Scientist: The target is the NifU-like protein from Pelotomaculum: MIIYAGGVYNIYELMTTTKGEYNIMEISIYNNEVLINHFMNPSNVGKIENADGIGTAGNPSCSDYVKIYIKVDGNQLKDIKYEVHGCPAAIATSSVFSELVKGKPIMEALDVNDRDVVKALNGLPEQKLHCSCMAVEAFDKAVIDWVMRILPGSKGEIESMVKSIQKDKLDG

The starting minibinder is: SMREELKELLEYYKKLAENGSELYKQAVKIFEKHYDELEKIAEEAEENEDDEELKEEYENEFLERFTSGNFLIKRVENYDKRRQ

Folding the sequences together gives this model.
């Protein structure tokens, strides 16, 4: 059973951005009104032309991805939009993440983690918990992209440092 | 003032870097590389206090560059803490 929340316009935008056929059995595991509402009527879907930073993250196990576009004003996250391709959980987690961070100081927005996303959705199905990380990771990469644009003479040094941190995290 | 706060922060980071990790030294070096530009932007904001739009432009540019540099140092600090 599919539950409509809000207007059809948001559903159409979602379907044109992340288009796929949904099996009713697959949707039934999302028996959570908050999660379903975010999936059916997602916030902040789209692109930002002339974005200040762009970041992409994906889940290799399910071919899902999230691409985040940010606009920065001073130290504030002025605007955030995303494109998501994936299951209802990938869409809902991206939607709620964008709401949790929009308008915050960048450093506070970076403190929003996967557990905050799950809490804001009133939980996720156990087999979809890994989806809670994608928007967080894509946003981190978007902020790094922004930092490299603002500190242009240091782009290579920043890339090297970030890779060192990420490599140790994966190996460790 | 922005200039005084910036100078104090740079000296603080440089002092911490003396005994910091190699990544921390690298992050502070990047921040220091951009310090002269930050100081110039802060000076221009002060010199244009009569032009509200131009003053706000310089203050916004300062915040963006300062936040970007400070982000790198804080990211390494968090990484170093997790390894200890």
């Amino acid at each position: 059973m599919i539950i409509y929340a809000g207007g059809v316009y948001n559903i159409y935008e979602l379907m044109t951005t992340t288009k796929g056929e949904y099996n009713i059995m697959e949707i039934s595991i999302y028996n959570n009104e908050v999660l379903i509402n975010h999936f059916m009527n997602p916030s902040n879907v789209g692109k930002i032309e002339n974005a200040d930073g762009i970041g992409t993250a994906g889940n290799p196990s399910c071919s899902d991805y999230v691409k985040i576009y940010i606009k920065v004003d001073g130290n504030q996250l002025k605007d955030i939009k995303y494109e998501v391709h994936g299951c209802p959980a990938a869409i809902a987690t991206s939607s709620v993440f964008s709401e949790l961070v929009k308008g915050k100081p960048i450093m506070e927005a970076l403190d929003v983690n996967d557990r905050d996303v799950v809490k804001a959705l009133n939980g996720l199905p156990e087999q979809k918990l890994h989806c809670s990380c994608m928007a967080v990771e894509a946003f981190d990469k978007a902020v790094i992209d922004w930092v490299m644009r603002i500190l242009p003479g240091s782009k290579g040094e920043i890339e090297s440092m970030v890779k060192s941190i990420q490599k140790d995290k994966l190996d460790g | 003032s922005m200039r005084e706060e910036l100078k104090e922060l740079l000296e603080y980071y440089k002092k911490l870097a003396e005994n910091g990790s190699e990544l921390y030294k690298q992050a502070v070096k990047i921040f220091e590389k951009h310090y002269d530009e930050l100081e110039k932007i802060a000076e221009e904001a002060e010199e244009n206090e009569d032009d509200e739009e131009l003053k706000e432009e310089y203050e916004n540019e300062f915040l963006e560059r300062f936040t970007s540099g400070n982000f790198l140092i804080k990211r390494v600090e968090n990484y170093d803490k997790r390894r200890q």

Colleague: All the structures and effects on binding here come from computer predictions rather than measurements.

Scientist: Tell me plainly whether Q26->V, in the binder's second helix, is predicted to help or harm binding.

Colleague: It harms. Q26 rests against target M161, whereas valine meets target I106 and M107 in a different binding pose. The short, branched side chain may be a poor substitute for glutamine's reach, though the shifted pose makes a local explanation uncertain.

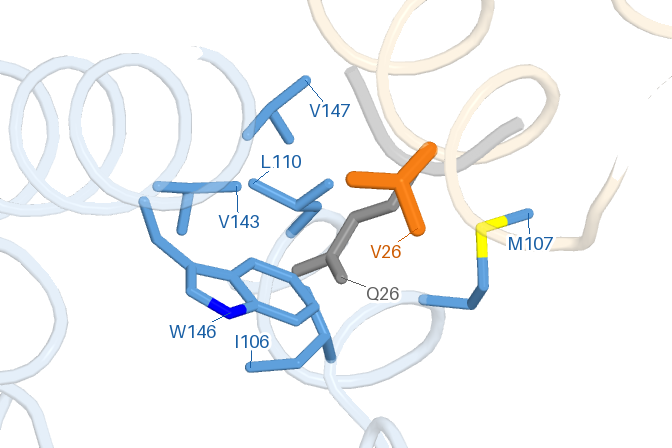
Q26->V near target I106 and M107, with the old binder laid onto the new pose, the old side chain gray, the new one orange and target residues blue. These views use one predicted model apiece and draw its polar contacts as dashes; some don't hold up in repeat predictions, and the text doesn't count them.

Scientist: Would Q26->F make the modelled binding worse or better?

Colleague: Much worse. Glutamine's contact with target M161 gives way to a complex that cannot be placed reliably. A rigid aromatic ring may be hard to accommodate here.

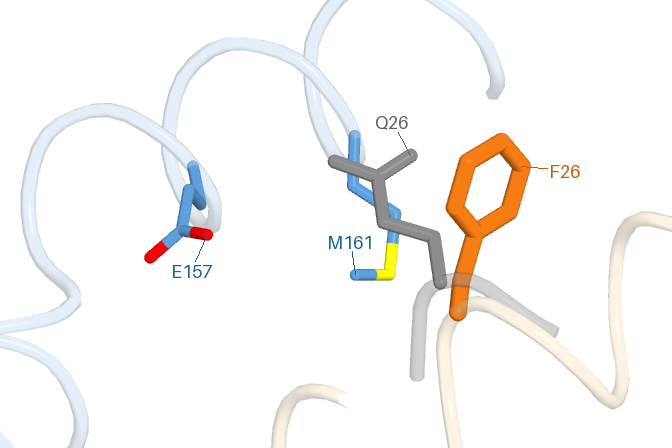
Q26->F beside target E157 and M161, with the variant laid onto the earlier pose.

Scientist: Up, down or flat: where does Q26->K take predicted binding?

Colleague: Flat, so the starting design remains our template. Lysine only grazes target M161, yet little is lost. Like glutamine, it is flexible and unbranched near the backbone, which may matter more than close packing here.

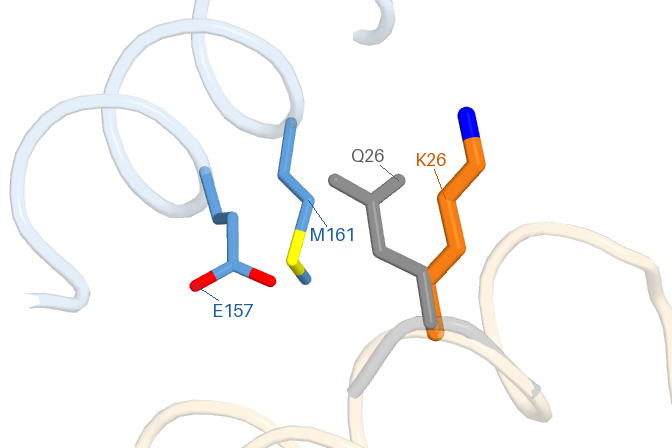
Q26->K with target E157 and M161.

Scientist: Does N60->L, in the third helix, help or harm in the predictions?

Colleague: It harms. N60 hydrogen-bonds to the backbone of G74 in a target loop. Leucine cannot make that bond and only brushes target D73 and G74. Binder R75 gains packing against target D140, but binder E64 loses target W146. The missing hydrogen bond is a likely cost.

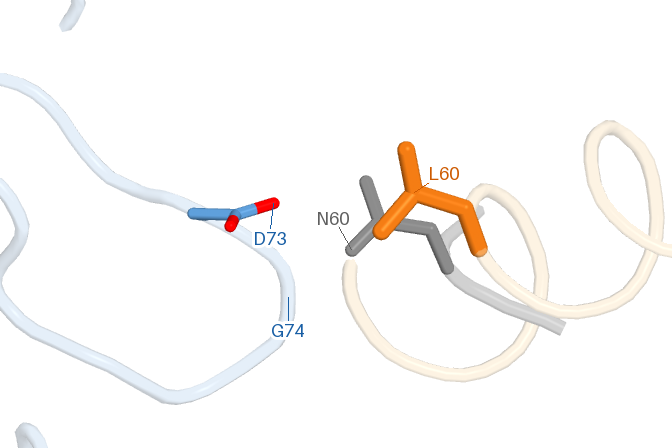
N60->L with target D73 and G74.

Scientist: Should we expect worse or better binding from G69->V, further along that helix?

Colleague: Better. Glycine hardly reaches target L151, while valine packs against it. Covering that hydrophobic side chain probably helps, and replacing flexible glycine may also steady the helix. The template now carries V69.

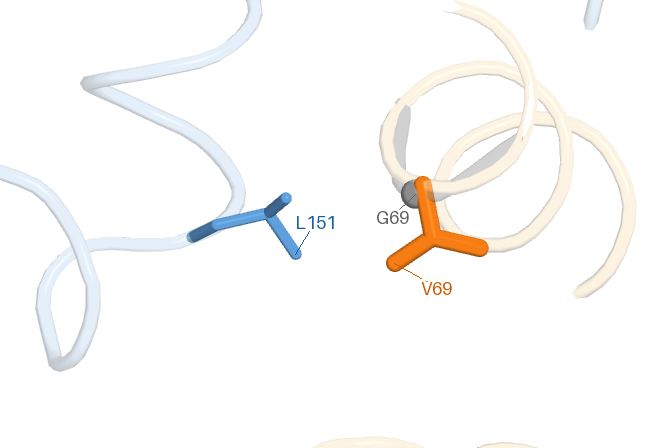
G69->V with target L151.

Scientist: Which way does V76->W, also in the third helix, move computed binding?

Colleague: Down. Valine makes only glancing contact with target M161, and tryptophan packs against both M161 and I165. The added contact doesn't explain the decline, although so large a ring might fit awkwardly against that target helix.

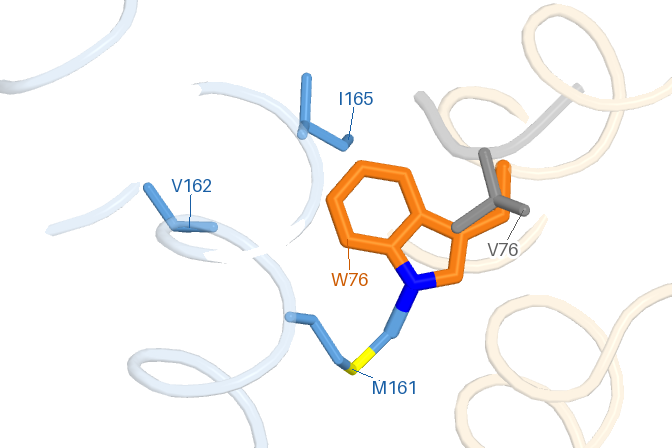
V76->W with target M161, V162 and I165.

Scientist: Are L63->I and E64->R together predicted to help or harm?

Colleague: They harm. Isoleucine keeps leucine's contact with target G74 and adds N75. Glutamate lies against target G74 and W146, while arginine keeps W146 and trades G74 for I150. Moving away from the loop could be costly, but neither mutation can be singled out.

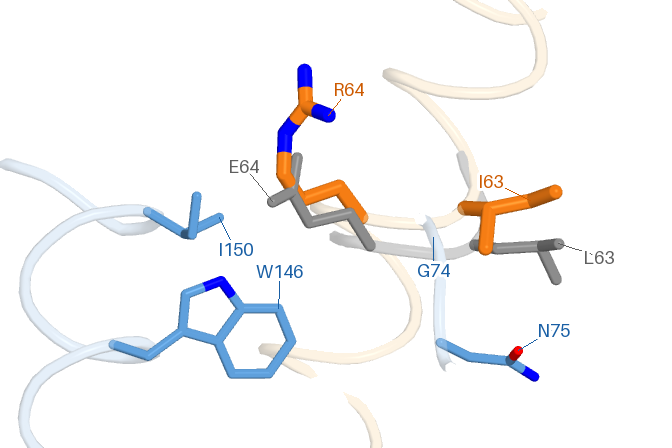
L63->I and E64->R with target G74, N75, W146 and I150.

Scientist: Would S68->L, in the middle of the third helix, leave predicted binding worse or better?

Colleague: Far worse, with no dependable arrangement of the two proteins. Serine nestles against target V147, I150 and L151. Leucine would seem to suit those hydrophobic neighbors, so I suspect there is simply too little room for it.

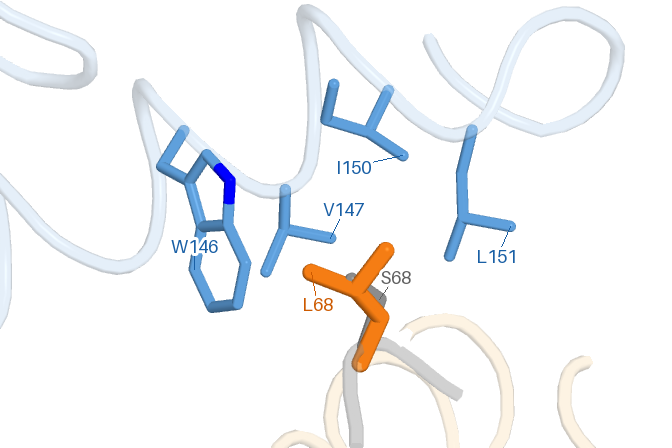
S68->L with target W146, V147, I150 and L151.

Scientist: With V69->N and F71->I, is the forecast for binding up, down or flat?

Colleague: Flat, and the template keeps V69 and F71. Asparagine still contacts target L151. F71 sits among target M107, L110, V143, I144 and V147, and isoleucine holds that patch, exchanging I144 for W146. Binder R75 picks up target I144, and binder V76 packs against target M161. The hydrophobic contact seems largely preserved, though the two mutations could be offsetting each other.

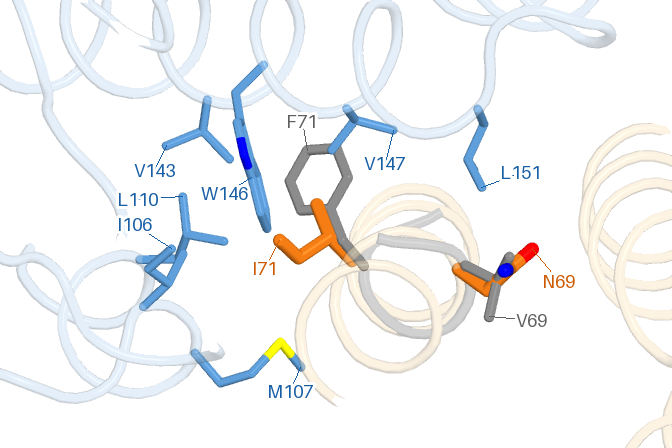
V69->N and F71->I with target M107, L110, V143, W146, V147 and L151.

Scientist: Does pairing F71->M with K74->R help or harm the modelled binding?

Colleague: It harms. Methionine retains most of phenylalanine's partners but loses target V143. Arginine keeps lysine's contact with target M107 and adds a salt bridge to target D111. Poorer filling of the hydrophobic patch may outweigh that charge pair, but the effects can't be separated.

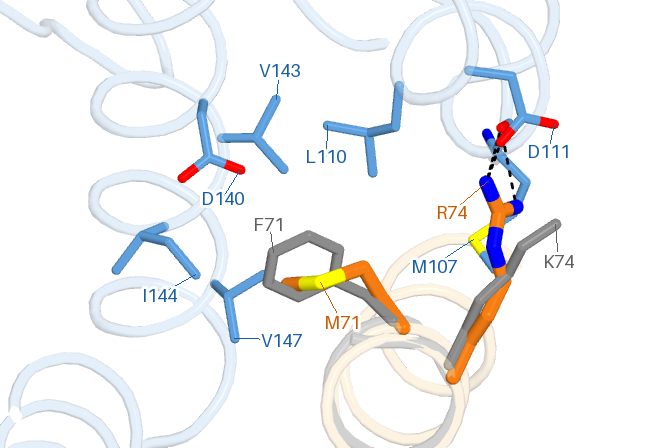
F71->M and K74->R with target M107, L110, D111, V143, I144 and V147.

Scientist: And would F71->K be expected to bind worse or better?

Colleague: Much worse, and no convincing pose emerges. Lysine would put a charge where phenylalanine lies among hydrophobic target residues such as L110, V143 and V147. Taking that charge out of water is probably too expensive.

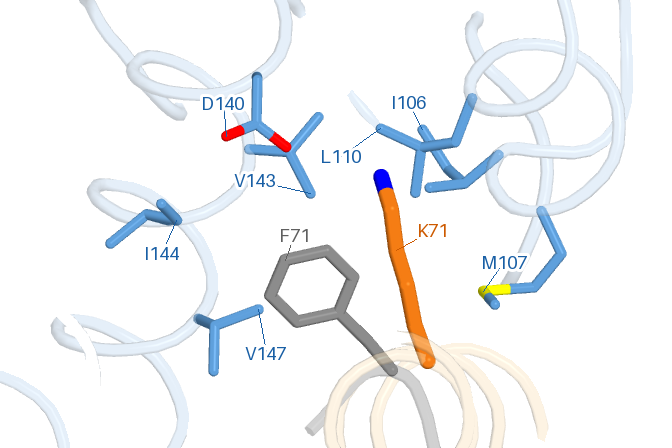
F71->K near target M107, L110, V143, I144 and V147, with the variant laid onto the earlier pose.

Scientist: Does L63->S send predicted binding up, down or neither?

Colleague: Up. Serine touches target G74 just as leucine does, and binder S68 gains contact with target W146. A small polar side chain may let the helix settle more comfortably against the loop. S63 joins V69 in the template.

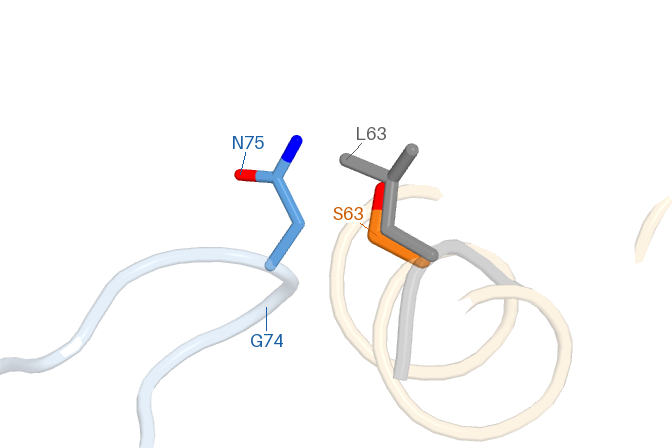
L63->S with target G74 and N75.

Scientist: Is E64->D predicted to help or harm?

Colleague: It harms badly. In this template, E64 packs against target G74 and hydrogen-bonds to its backbone, while lying near the like-charged target D73. Aspartate keeps both G74 interactions and touches target W146. However, binder N60 loses a hydrogen bond it now makes to target D73, and binder S68 loses target W146. The shorter side chain may disturb how its neighbors sit.

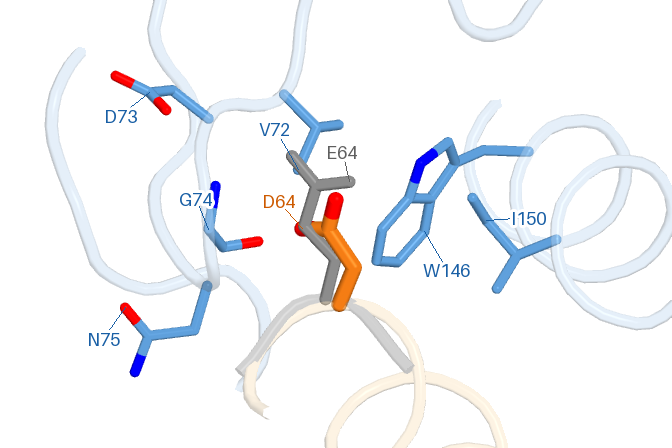
E64->D with target D73, G74, N75 and W146.

Scientist: Would S63->F combined with S68->K make computed binding worse or better?

Colleague: Far worse, leaving the binder without a trustworthy placement. In the template, S63 meets target G74, and S68 meets target W146, V147, I150 and L151. Both mutations add bulk, and lysine also brings charge to a hydrophobic surface. Either could be responsible, though crowding at 68 would agree with the leucine design.

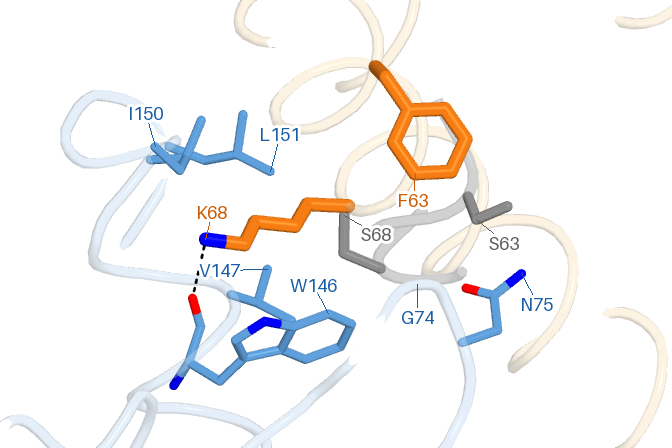
S63->F and S68->K with target G74, N75, W146, V147, I150 and L151.

Scientist: Up, down or flat for predicted binding with H34->Y, in the second helix, plus S68->Q?

Colleague: Sharply down. Tyrosine keeps histidine's packing on target L151 and hydrogen bond to target S154, adding bonds to the backbone of G153 and S154. Glutamine bonds to the backbone of target W146 and still touches W146 and I150, but loses V147 and L151. Binder R65 gains target I150, while binder L72 swaps target V147 for M161. The extra hydrogen bonds apparently cannot make up for disrupted packing. I suspect size at 68 again, although tyrosine may contribute.

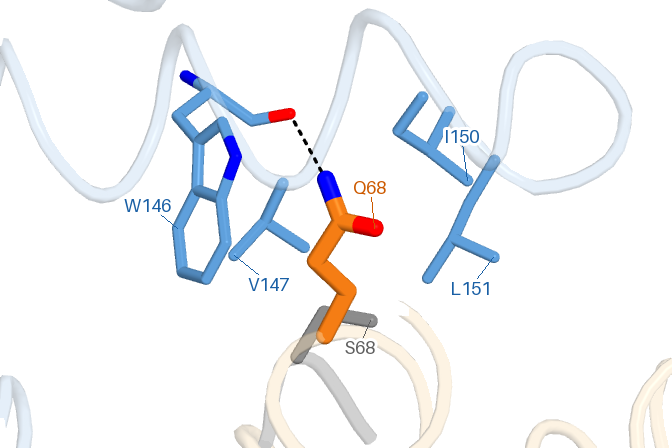
S68->Q with target W146, V147, I150 and L151.

Scientist: Do E64->M and S68->A help or harm, according to the predictions?

Colleague: They help, and both enter the template. Methionine keeps the packing on target G74 and gives up the backbone hydrogen bond, but removes the negative charge near target D73. Alanine loses target W146 while staying against V147, I150 and L151. Less repulsion and a small nonpolar side chain on a hydrophobic surface are both plausible benefits, and neither can take sole credit.

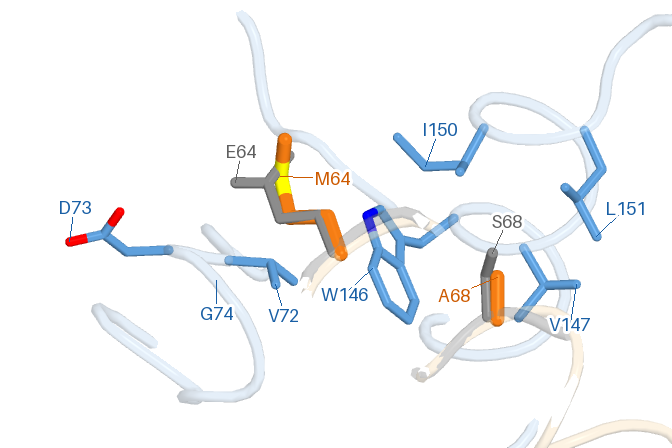
E64->M and S68->A with target D73, G74, W146, V147, I150 and L151.

Scientist: Which design comes out best overall?

Colleague: The one carrying L63->S, E64->M, S68->A and G69->V. It has a confidently modelled interface and is predicted to bind far better than the starting design.

Its sequence is: SMREELKELLEYYKKLAENGSELYKQAVKIFEKHYDELEKIAEEAEENEDDEELKEEYENEFSMRFTAVNFLIKRVENYDKRRQ

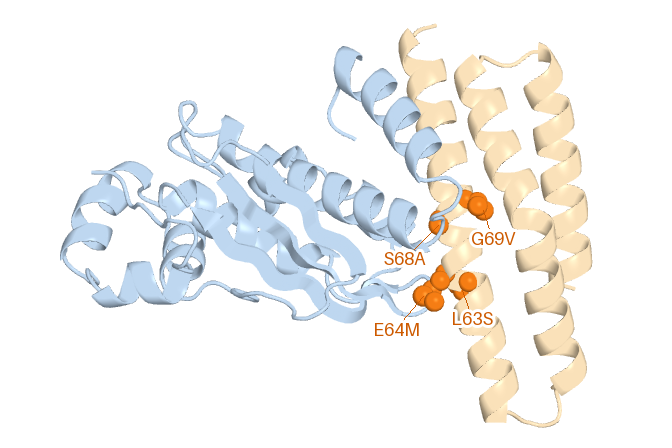
The whole final complex, with the target pale blue, the binder pale orange and side chains that differ from the start as orange spheres.

Scientist: So what does this target want from a binder?

Colleague: The predictions favor a third helix fitted closely to the target's hydrophobic surface. Binder 71 needs a substantial nonpolar side chain for target M107, L110, V143, I144 and V147, with phenylalanine working well and isoleucine possibly serving too. Binder 68 does best small, against target V147, I150 and L151. Next to it, binder V69 covers target L151, and binder L72 meets target V147 and I158.

At the target loop, the favored design has binder N60 hydrogen-bonding to D73 and the G74 backbone, a small serine at 63 bonding to the N75 backbone, and an uncharged methionine at 64.

In the second helix, binder 26 appears to prefer a flexible side chain such as glutamine or lysine beside target M161, and binder H34 bonds to target S154. Binder K33, R75 and R83 form salt bridges with target E157, D140 and D168, respectively, though their importance is untested.

The predictions argue against bulk at binder 68, charge at 71, aspartate at 64, leucine at 60, valine or phenylalanine at 26, and tryptophan at 76. On this target, they favor side chains that fit the available space over those that merely add contacts.